# Minibinder design against Nostoc TerB

The starting design is a 63-residue, three-helix minibinder that lays its first helix along a largely hydrophobic surface of the tellurite resistance protein TerB from Nostoc.

Target sequence: MLQLILWHRLQPSINPTSTTTVEFTSIEQIWPDSLLVLSVIARVGHSQPDASTEDIAYAFRSGVFRLPKAGEQEKPEIPLSCNFTELKKSIERLRLATPELKQAIVDACAHTVLLDHKVTPSEGDLLRAIAMTLDCPIPPFLNPQPGVSKQKQPYPKRS

Starting design: SNSLFVILMALLARLAAPRLAKRKGRKEEFEKLEKEFDEAEEKSEEELEKAARKFLRFVRELQ

Predicted starting complex, target first:
Amino acid sequence: MLQLILWHRLQPSINPTSTTTVEFTSIEQIWPDSLLVLSVIARVGHSQPDASTEDIAYAFRSGVFRLPKAGEQEKPEIPLSCNFTELKKSIERLRLATPELKQAIVDACAHTVLLDHKVTPSEGDLLRAIAMTLDCPIPPFLNPQPGVSKQKQPYPKRS
Amino acid sequence: SNSLFVILMALLARLAAPRLAKRKGRKEEFEKLEKEFDEAEEKSEEELEKAARKFLRFVRELQ
Repeated sequence: MLQLILWHRLQPSINPTSTTTVEFTSIEQIWPDSLLVLSVIARVGHSQPDASTEDIAYAFRSGVFRLPKAGEQEKPEIPLSCNFTELKKSIERLRLATPELKQAIVDACAHTVLLDHKVTPSEGDLLRAIAMTLDCPIPPFLNPQPGVSKQKQPYPKRS
Repeated sequence: SNSLFVILMALLARLAAPRLAKRKGRKEEFEKLEKEFDEAEEKSEEELEKAARKFLRFVRELQ
């Protein structure tokens, strides 16, 4: 049984002066990495036994269309295959993108997950994990983690 | 449960949690578990899922 992780508590200490290295400033530099992450998100979000390959591909394409400059990029119709070494390297590269690009990636992941139905607890955890890994705010439409958090109305005025 | 989900979650936690592990004085154990995860990746998906679940338990316990 997977134990719940309180993703918001993994929040890194971030220097406000932006001493974090930014290596990627355009979507073209990280387009392959973005496709790879969305490919995996589409598969994970649609892993129930009755999900078809067409459902997964549609979810993937929905996320790809949310990426910046999607109309100008070469877009595969089906999710990419990858091993976990490749996935890890791509996520490490995405962490070196500008905050705006990181937010665009999180938005695209959310669209891939939300495609057909209400966000499940597992999908919510996945989106929280992606957001925190990319140093993005946790999407506000996500419910508190089930069975772990108390109801919490106040939110930080500053993230 | 979906083994791909668990493996992805462990990978994300691995990238998000190093500062927490260091702050809690558990950096060496974190690095050991990372190496186990890398080694399992070369073996099989079953071994990778097993390493991922062990890693997620460690991260949960850090909190």

On binder helix 1, Leu4, Phe5 and Leu8 cover the area around target Val40 and Val44, Met9 and Leu12 meet target Trp7 and Ala129, and Leu11 and Leu15 reach target Ile91. Binder Ile7, Glu41 and Leu48 surround target Phe84, while the end of helix 3 rests on the target's N-terminal segment.

All structures and outcomes here are computed predictions, assessed at the interface, rather than measurements. Each design makes its changes to the binder that is the current lead.

1. Arginine 19 goes to lysine and leucine 48 to valine. My guess from the prediction is that this weakens binding. Lys19 loses the arginine's faint contact with target Pro12 and Ser13. Val48 still meets target Phe84, though the shorter side chain may cover the ring less well. The starting design remains the current lead.

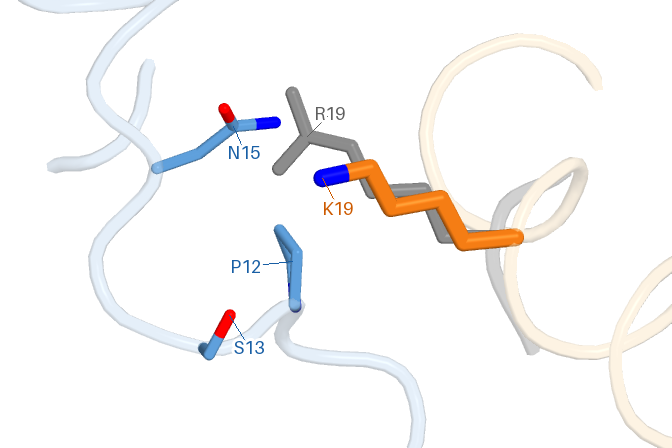
Arginine 19 to lysine near target Pro12, Ser13 and Asn15, with the old side chain gray, the new one orange and target residues blue. Each close-up shows one of several predicted models, with close polar atoms joined by dashes; some don't hold up in repeat predictions, and the text doesn't count them.

2. In silico, changing isoleucine 7 to valine and leucine 48 to isoleucine should lower affinity sharply. Both positions still touch target Phe84, but the binder shifts: its Leu15 leaves target Ile91, and its Leu56 leaves target Leu2 and Ile5. The fit around Phe84 may influence how the whole binder sits. Neither change is kept.

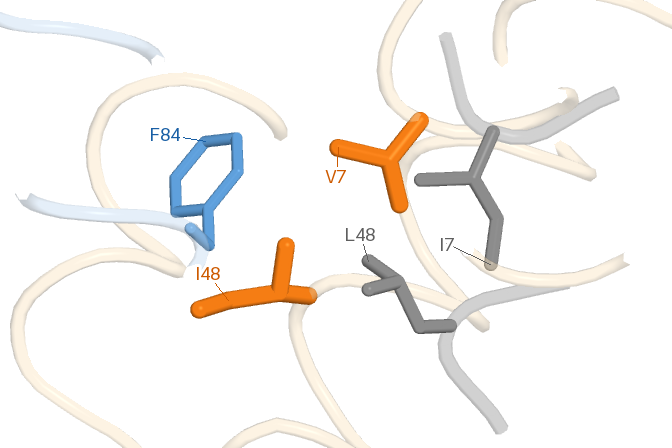
Isoleucine 7 to valine and leucine 48 to isoleucine beside target Phe84.

3. As far as predicted binding goes, changing leucine 56 and arginine 60 both to glutamine is highly detrimental. Leu56 had rested on target Leu2 and Ile5, and Arg60 on target Gln3 and Leu4. The binder now cannot be placed reliably, perhaps because a polar amide suits this greasy segment poorly. The current lead stands.

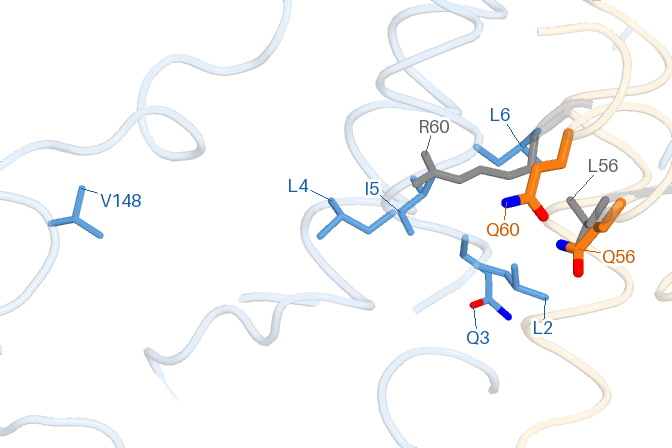
Leucine 56 and arginine 60 to glutamine, with target Leu2 through Leu6.

4. Leucine 11 goes to alanine and leucine 56 to phenylalanine. I expect much weaker binding, as no dependable bound arrangement emerges. Alanine may be too short to replace Leu11 against target Leu87, Lys88 and Ile91, or the new ring may crowd target Leu2 and Ile5. Both changes are dropped.

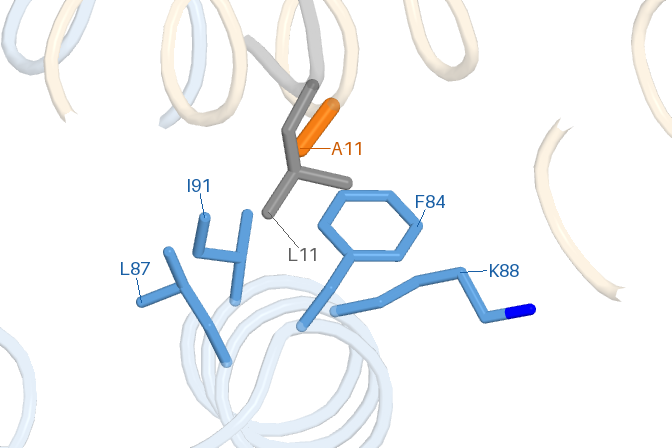
Leucine 11 to alanine among target Phe84, Leu87, Lys88 and Ile91.

5. In silico, arginine 53 to glutamate with leucine 56 to phenylalanine should greatly lower affinity. Arg53 had only grazed target Met1 and Leu2, whereas Leu56 was well seated, and the binder's position is again uncertain. Suspicion falls on the recurring Phe56, although the charge reversal could also matter. The design is set aside.

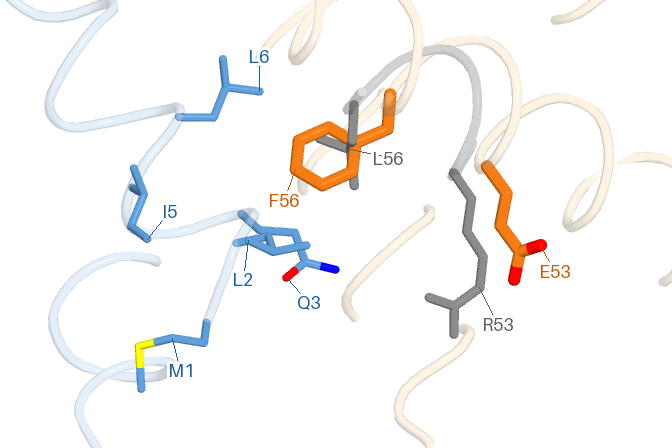
Arginine 53 to glutamate and leucine 56 to phenylalanine near target Met1, Leu2 and Ile5.

6. For binding, leucine 11 to valine with glutamate 41 to aspartate is predicted to be beneficial. Val11 keeps target Lys88 and trades target Leu87 and Ile91 for Phe84. Asp41 retains a hydrogen bond to target Thr85, but gives up the bond to its backbone and the packing on Phe84 and Thr85. Shorter side chains may let the helices settle closer, though the contacts offer no clear explanation. This becomes the current lead.

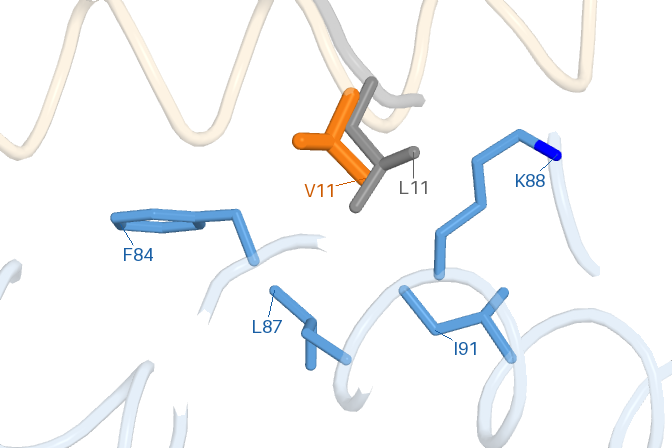
Leucine 11 to valine among target Phe84, Leu87, Lys88 and Ile91.

7. Glutamate 34 goes to proline and arginine 60 to lysine. My guess from the model is that binding weakens greatly. Position 34 loses a light touch on target Lys88, as binder Arg14 and Leu15 also lose their packing there. Lys60 merely brushes target Leu6, where arginine lay against target Leu4. Proline may distort helix 2, and a new salt bridge from binder Arg19 to target Asp135 does not compensate. Neither change is kept.

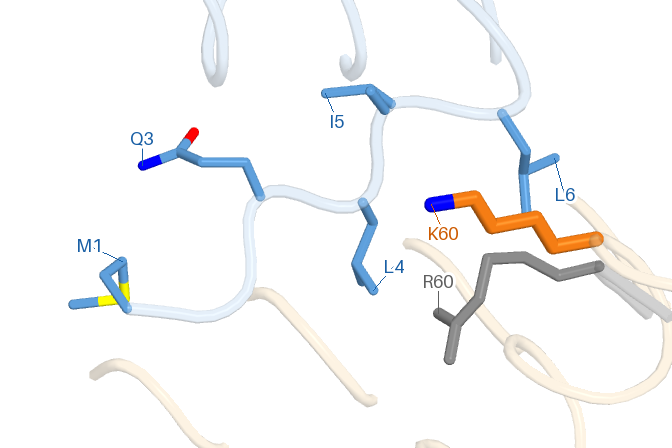
Arginine 60 to lysine near target Gln3, Leu4 and Leu6.

8. In silico, phenylalanine 5 to glycine, arginine 19 to leucine and leucine 56 to phenylalanine should together lower affinity steeply. No convincing complex forms. Glycine removes the ring that lay on target Leu2, Val44 and Ser122, and may loosen the helix. Arg19 had little contact to lose, but Phe56 is again a suspect. The current lead stays.

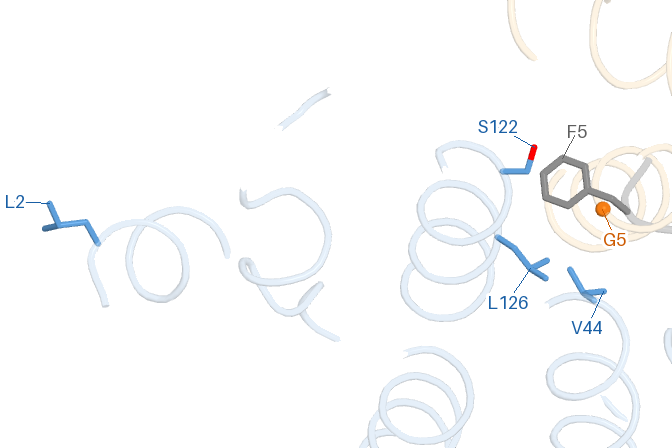
Phenylalanine 5 to glycine, with target Leu2, Val44, Ser122 and Leu126.

9. As far as modelled binding goes, leucine 4 to methionine with phenylalanine 5 to tyrosine is about neutral. Both residues stay on target Val44. Tyr5 adds a hydrogen bond to the backbone of target Ser122 but loses target Leu2, and Met4 loses target Phe84, so gains and losses may cancel. The current lead is unchanged.

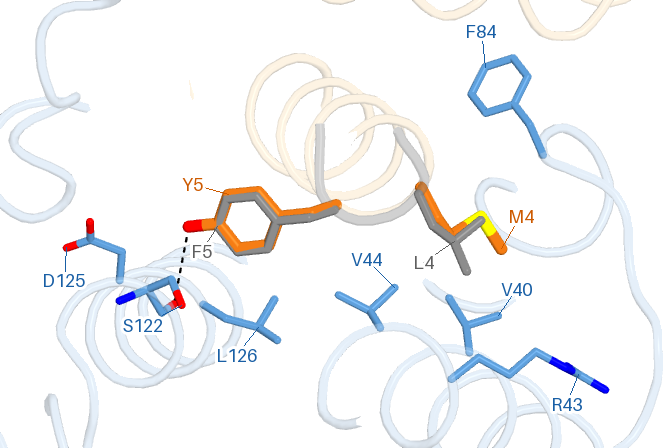
Leucine 4 to methionine and phenylalanine 5 to tyrosine near target Val44, Phe84 and Ser122.

10. Valine 59 goes to leucine and glutamine 63 to histidine. I expect this to weaken binding considerably. Both original residues lay against target Leu10, and Gln63 also packed on target Leu6 and hydrogen-bonded to its backbone. Their replacements only skim this segment, and binder Leu8, Leu15 and Leu56 lose contacts too. The end of helix 3 may have little room for bulk. Both changes are dropped.

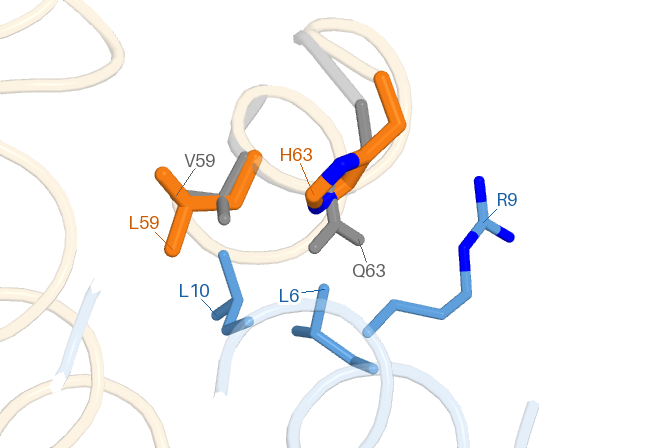
Valine 59 to leucine and glutamine 63 to histidine near target Leu6, Arg9 and Leu10, with the old binder laid onto the new pose.

11. In silico, alanine 13 to glycine with leucine 48 to methionine should lower affinity markedly. Gly13 nearly loses touch with target Trp7, while Met48 stays on target Phe84 and binder Ala16 picks up target Ile14. These modest differences do not explain so large a drop, though both new residues are more flexible. The current lead stands.

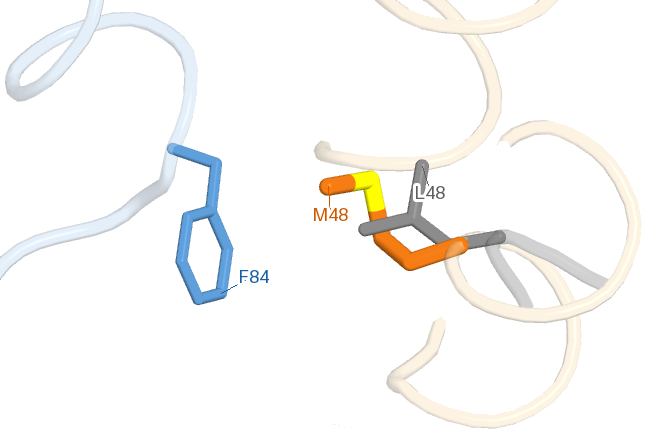
Leucine 48 to methionine beside target Phe84.

12. For binding, isoleucine 7 to leucine with leucine 12 to phenylalanine is predicted to be very detrimental, leaving no trustworthy placement. Ile7 had touched target Phe84, and Leu12 had nestled among target Trp7, Ala129 and Thr133, a space that may be too tight for a ring. Neither change is kept.

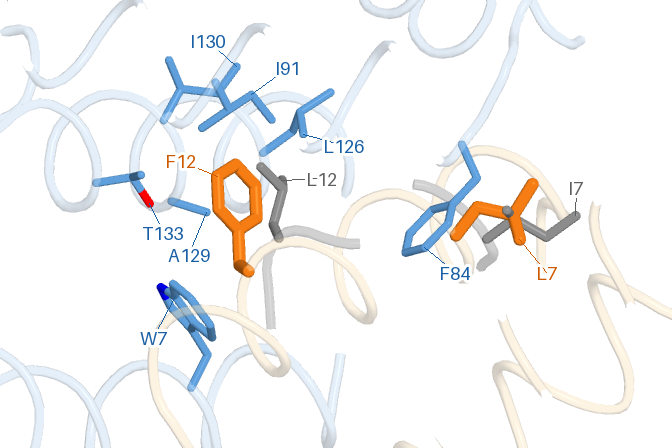
Isoleucine 7 to leucine and leucine 12 to phenylalanine, with target Trp7, Phe84, Ala129 and Thr133.

13. Isoleucine 7 goes to alanine and arginine 14 to methionine. My guess from the prediction is that this strengthens binding. Arg14 held a positive charge beside target Lys88; Met14 keeps the packing without the repulsion, and binder Glu34 and Asp38 now form salt bridges to that lysine. Ala7 still touches target Phe84 and may leave room for binder Phe37, which joins it there. Either change could be responsible, and both enter the current lead.

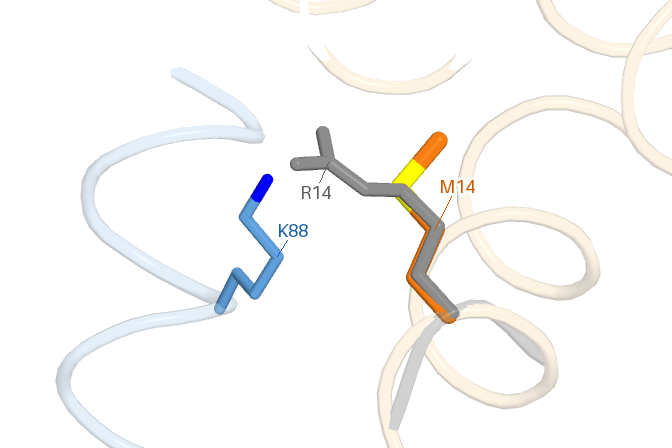
Arginine 14 to methionine beside target Lys88.

14. In silico, arginine 19 to lysine with arginine 23 to alanine should not appreciably alter affinity. Position 19 stays in glancing contact with target Pro16, and position 23 loses only a faint touch on target Ser13. Both look peripheral, which points to Val48 as the likelier problem in design 1. The current lead is retained.

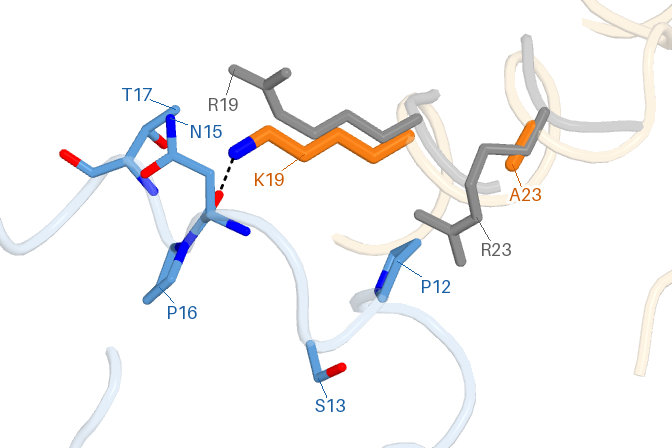
Arginine 19 to lysine and arginine 23 to alanine near target Pro12, Ser13 and Pro16.

15. As far as computed binding goes, phenylalanine 5 to methionine with aspartate 41 to alanine is detrimental. In the current lead, Asp41 hydrogen-bonds to the backbone of target Phe84 and Thr85 and to the Thr85 side chain, which alanine's methyl group cannot do. Binder Asp38 loses its bond to Thr85 as well. Met5 keeps target Val44 and exchanges Ser122 for Leu126. The lost polar network is a plausible cause, but is not tested alone. Both changes are dropped.

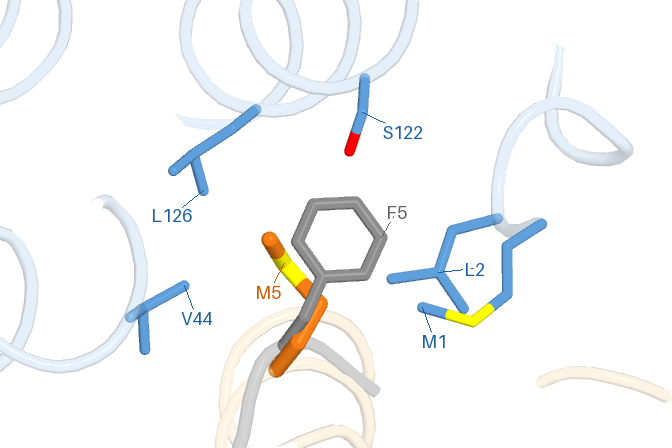
Phenylalanine 5 to methionine near target Val44, Ser122 and Leu126.

16. Methionine 14 goes to glutamate and leucine 15 to valine. I expect binding to stay about the same. Glu14 lies against target Lys88 without forming a salt bridge. Val15 holds on to target Ile91, Glu92 and Thr133, and packs on target Arg95 in place of a backbone hydrogen bond. Binder Val11 gains target Leu87, perhaps offsetting lost hydrogen bonds to target Thr85. The current lead stays.

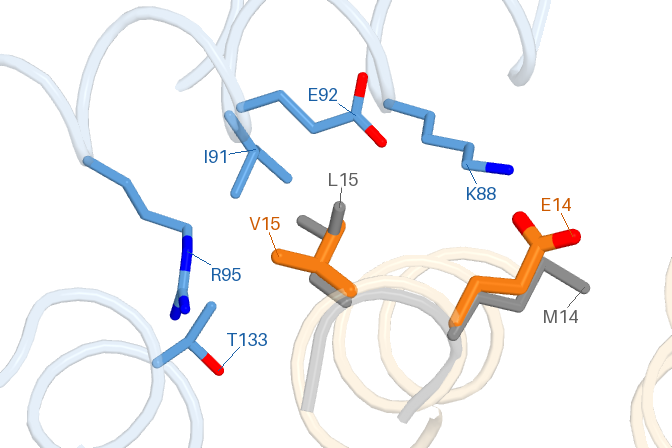
Methionine 14 to glutamate and leucine 15 to valine, with target Lys88, Ile91, Glu92, Arg95 and Thr133.

17. In silico, alanine 7 to methionine with alanine 13 to glycine should leave affinity much as it is. Met7 still meets target Phe84, and position 13 only grazes target Trp7 either way. Tolerance of Gly13 here makes Met48 the likelier culprit in design 11, although the backgrounds differ. Neither change is adopted.

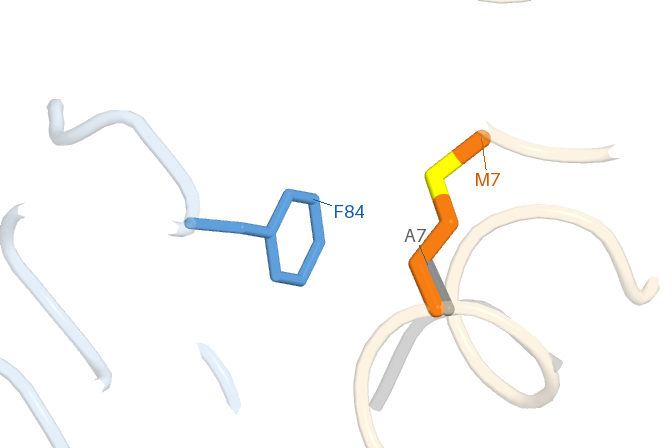
Alanine 7 to methionine beside target Phe84.

18. For binding, combining leucine 4 to methionine, phenylalanine 5 to tyrosine and alanine 16 to glutamine is predicted to be beneficial. Ala16 touched target Leu10 and Ile14; the longer Gln16 lies against target Trp7, Leu10, Met132 and Thr133 and hydrogen-bonds to target Gln11 and Thr133. Met4 adds target Val44, while Tyr5 adds target Leu2 and a bond to the Ser122 backbone. Those two changes were neutral in design 9, on an earlier lead, so Gln16 is the probable but unproven source of the gain. All three are kept.

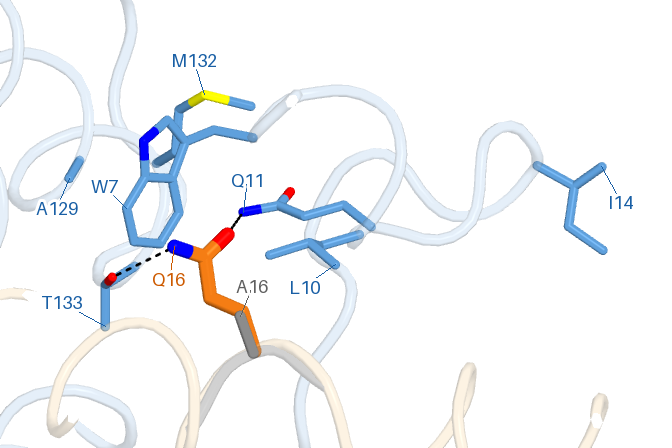
Alanine 16 to glutamine among target Trp7, Leu10, Gln11, Met132 and Thr133.

Design 18 is the best overall, with a confidently modelled interface and predicted binding far better than at the start. It carries Met4, Tyr5, Ala7, Val11, Met14, Gln16 and Asp41.

Final design: SNSMYVALMAVLAMLQAPRLAKRKGRKEEFEKLEKEFDEADEKSEEELEKAARKFLRFVRELQ

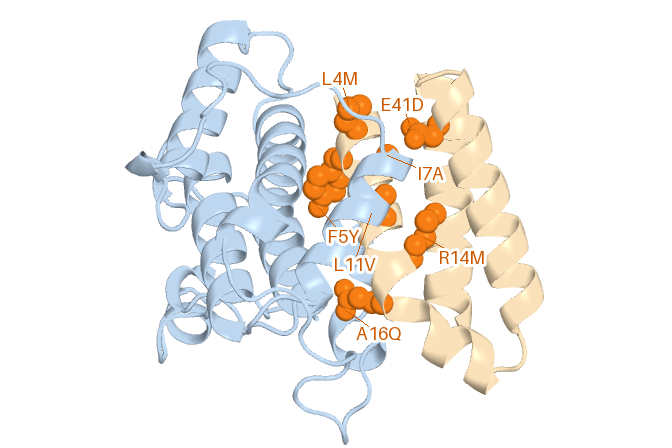
The final complex, with the target pale blue, the binder pale orange and side chains that differ from the start as orange spheres.

The predictions favor a hydrophobic face on binder helix 1: leucine or methionine at 4, an aromatic ring at 5, Leu8, Met9 and Leu12 in the middle, and branched aliphatic residues at 11 and 15. Around it they favor hydrogen bonding, with glutamine at 16 reaching target Gln11 and Thr133, and aspartate at 41 meeting target Thr85. Target Lys88 appears best served by acidic residues at binder 34 and 38 and no positive charge at 14. Target Phe84 is well covered by binder Ala7, Phe37 and Leu48, though methionine also fits at 7.

Because the changes came in groups, the cautions are inferences. The predictions favor keeping binder Leu48, Leu56, Val59, Arg60 and Gln63, and avoiding phenylalanine at 12 or 56, glycine at 5, alanine at 11 or 41, and proline within helix 2.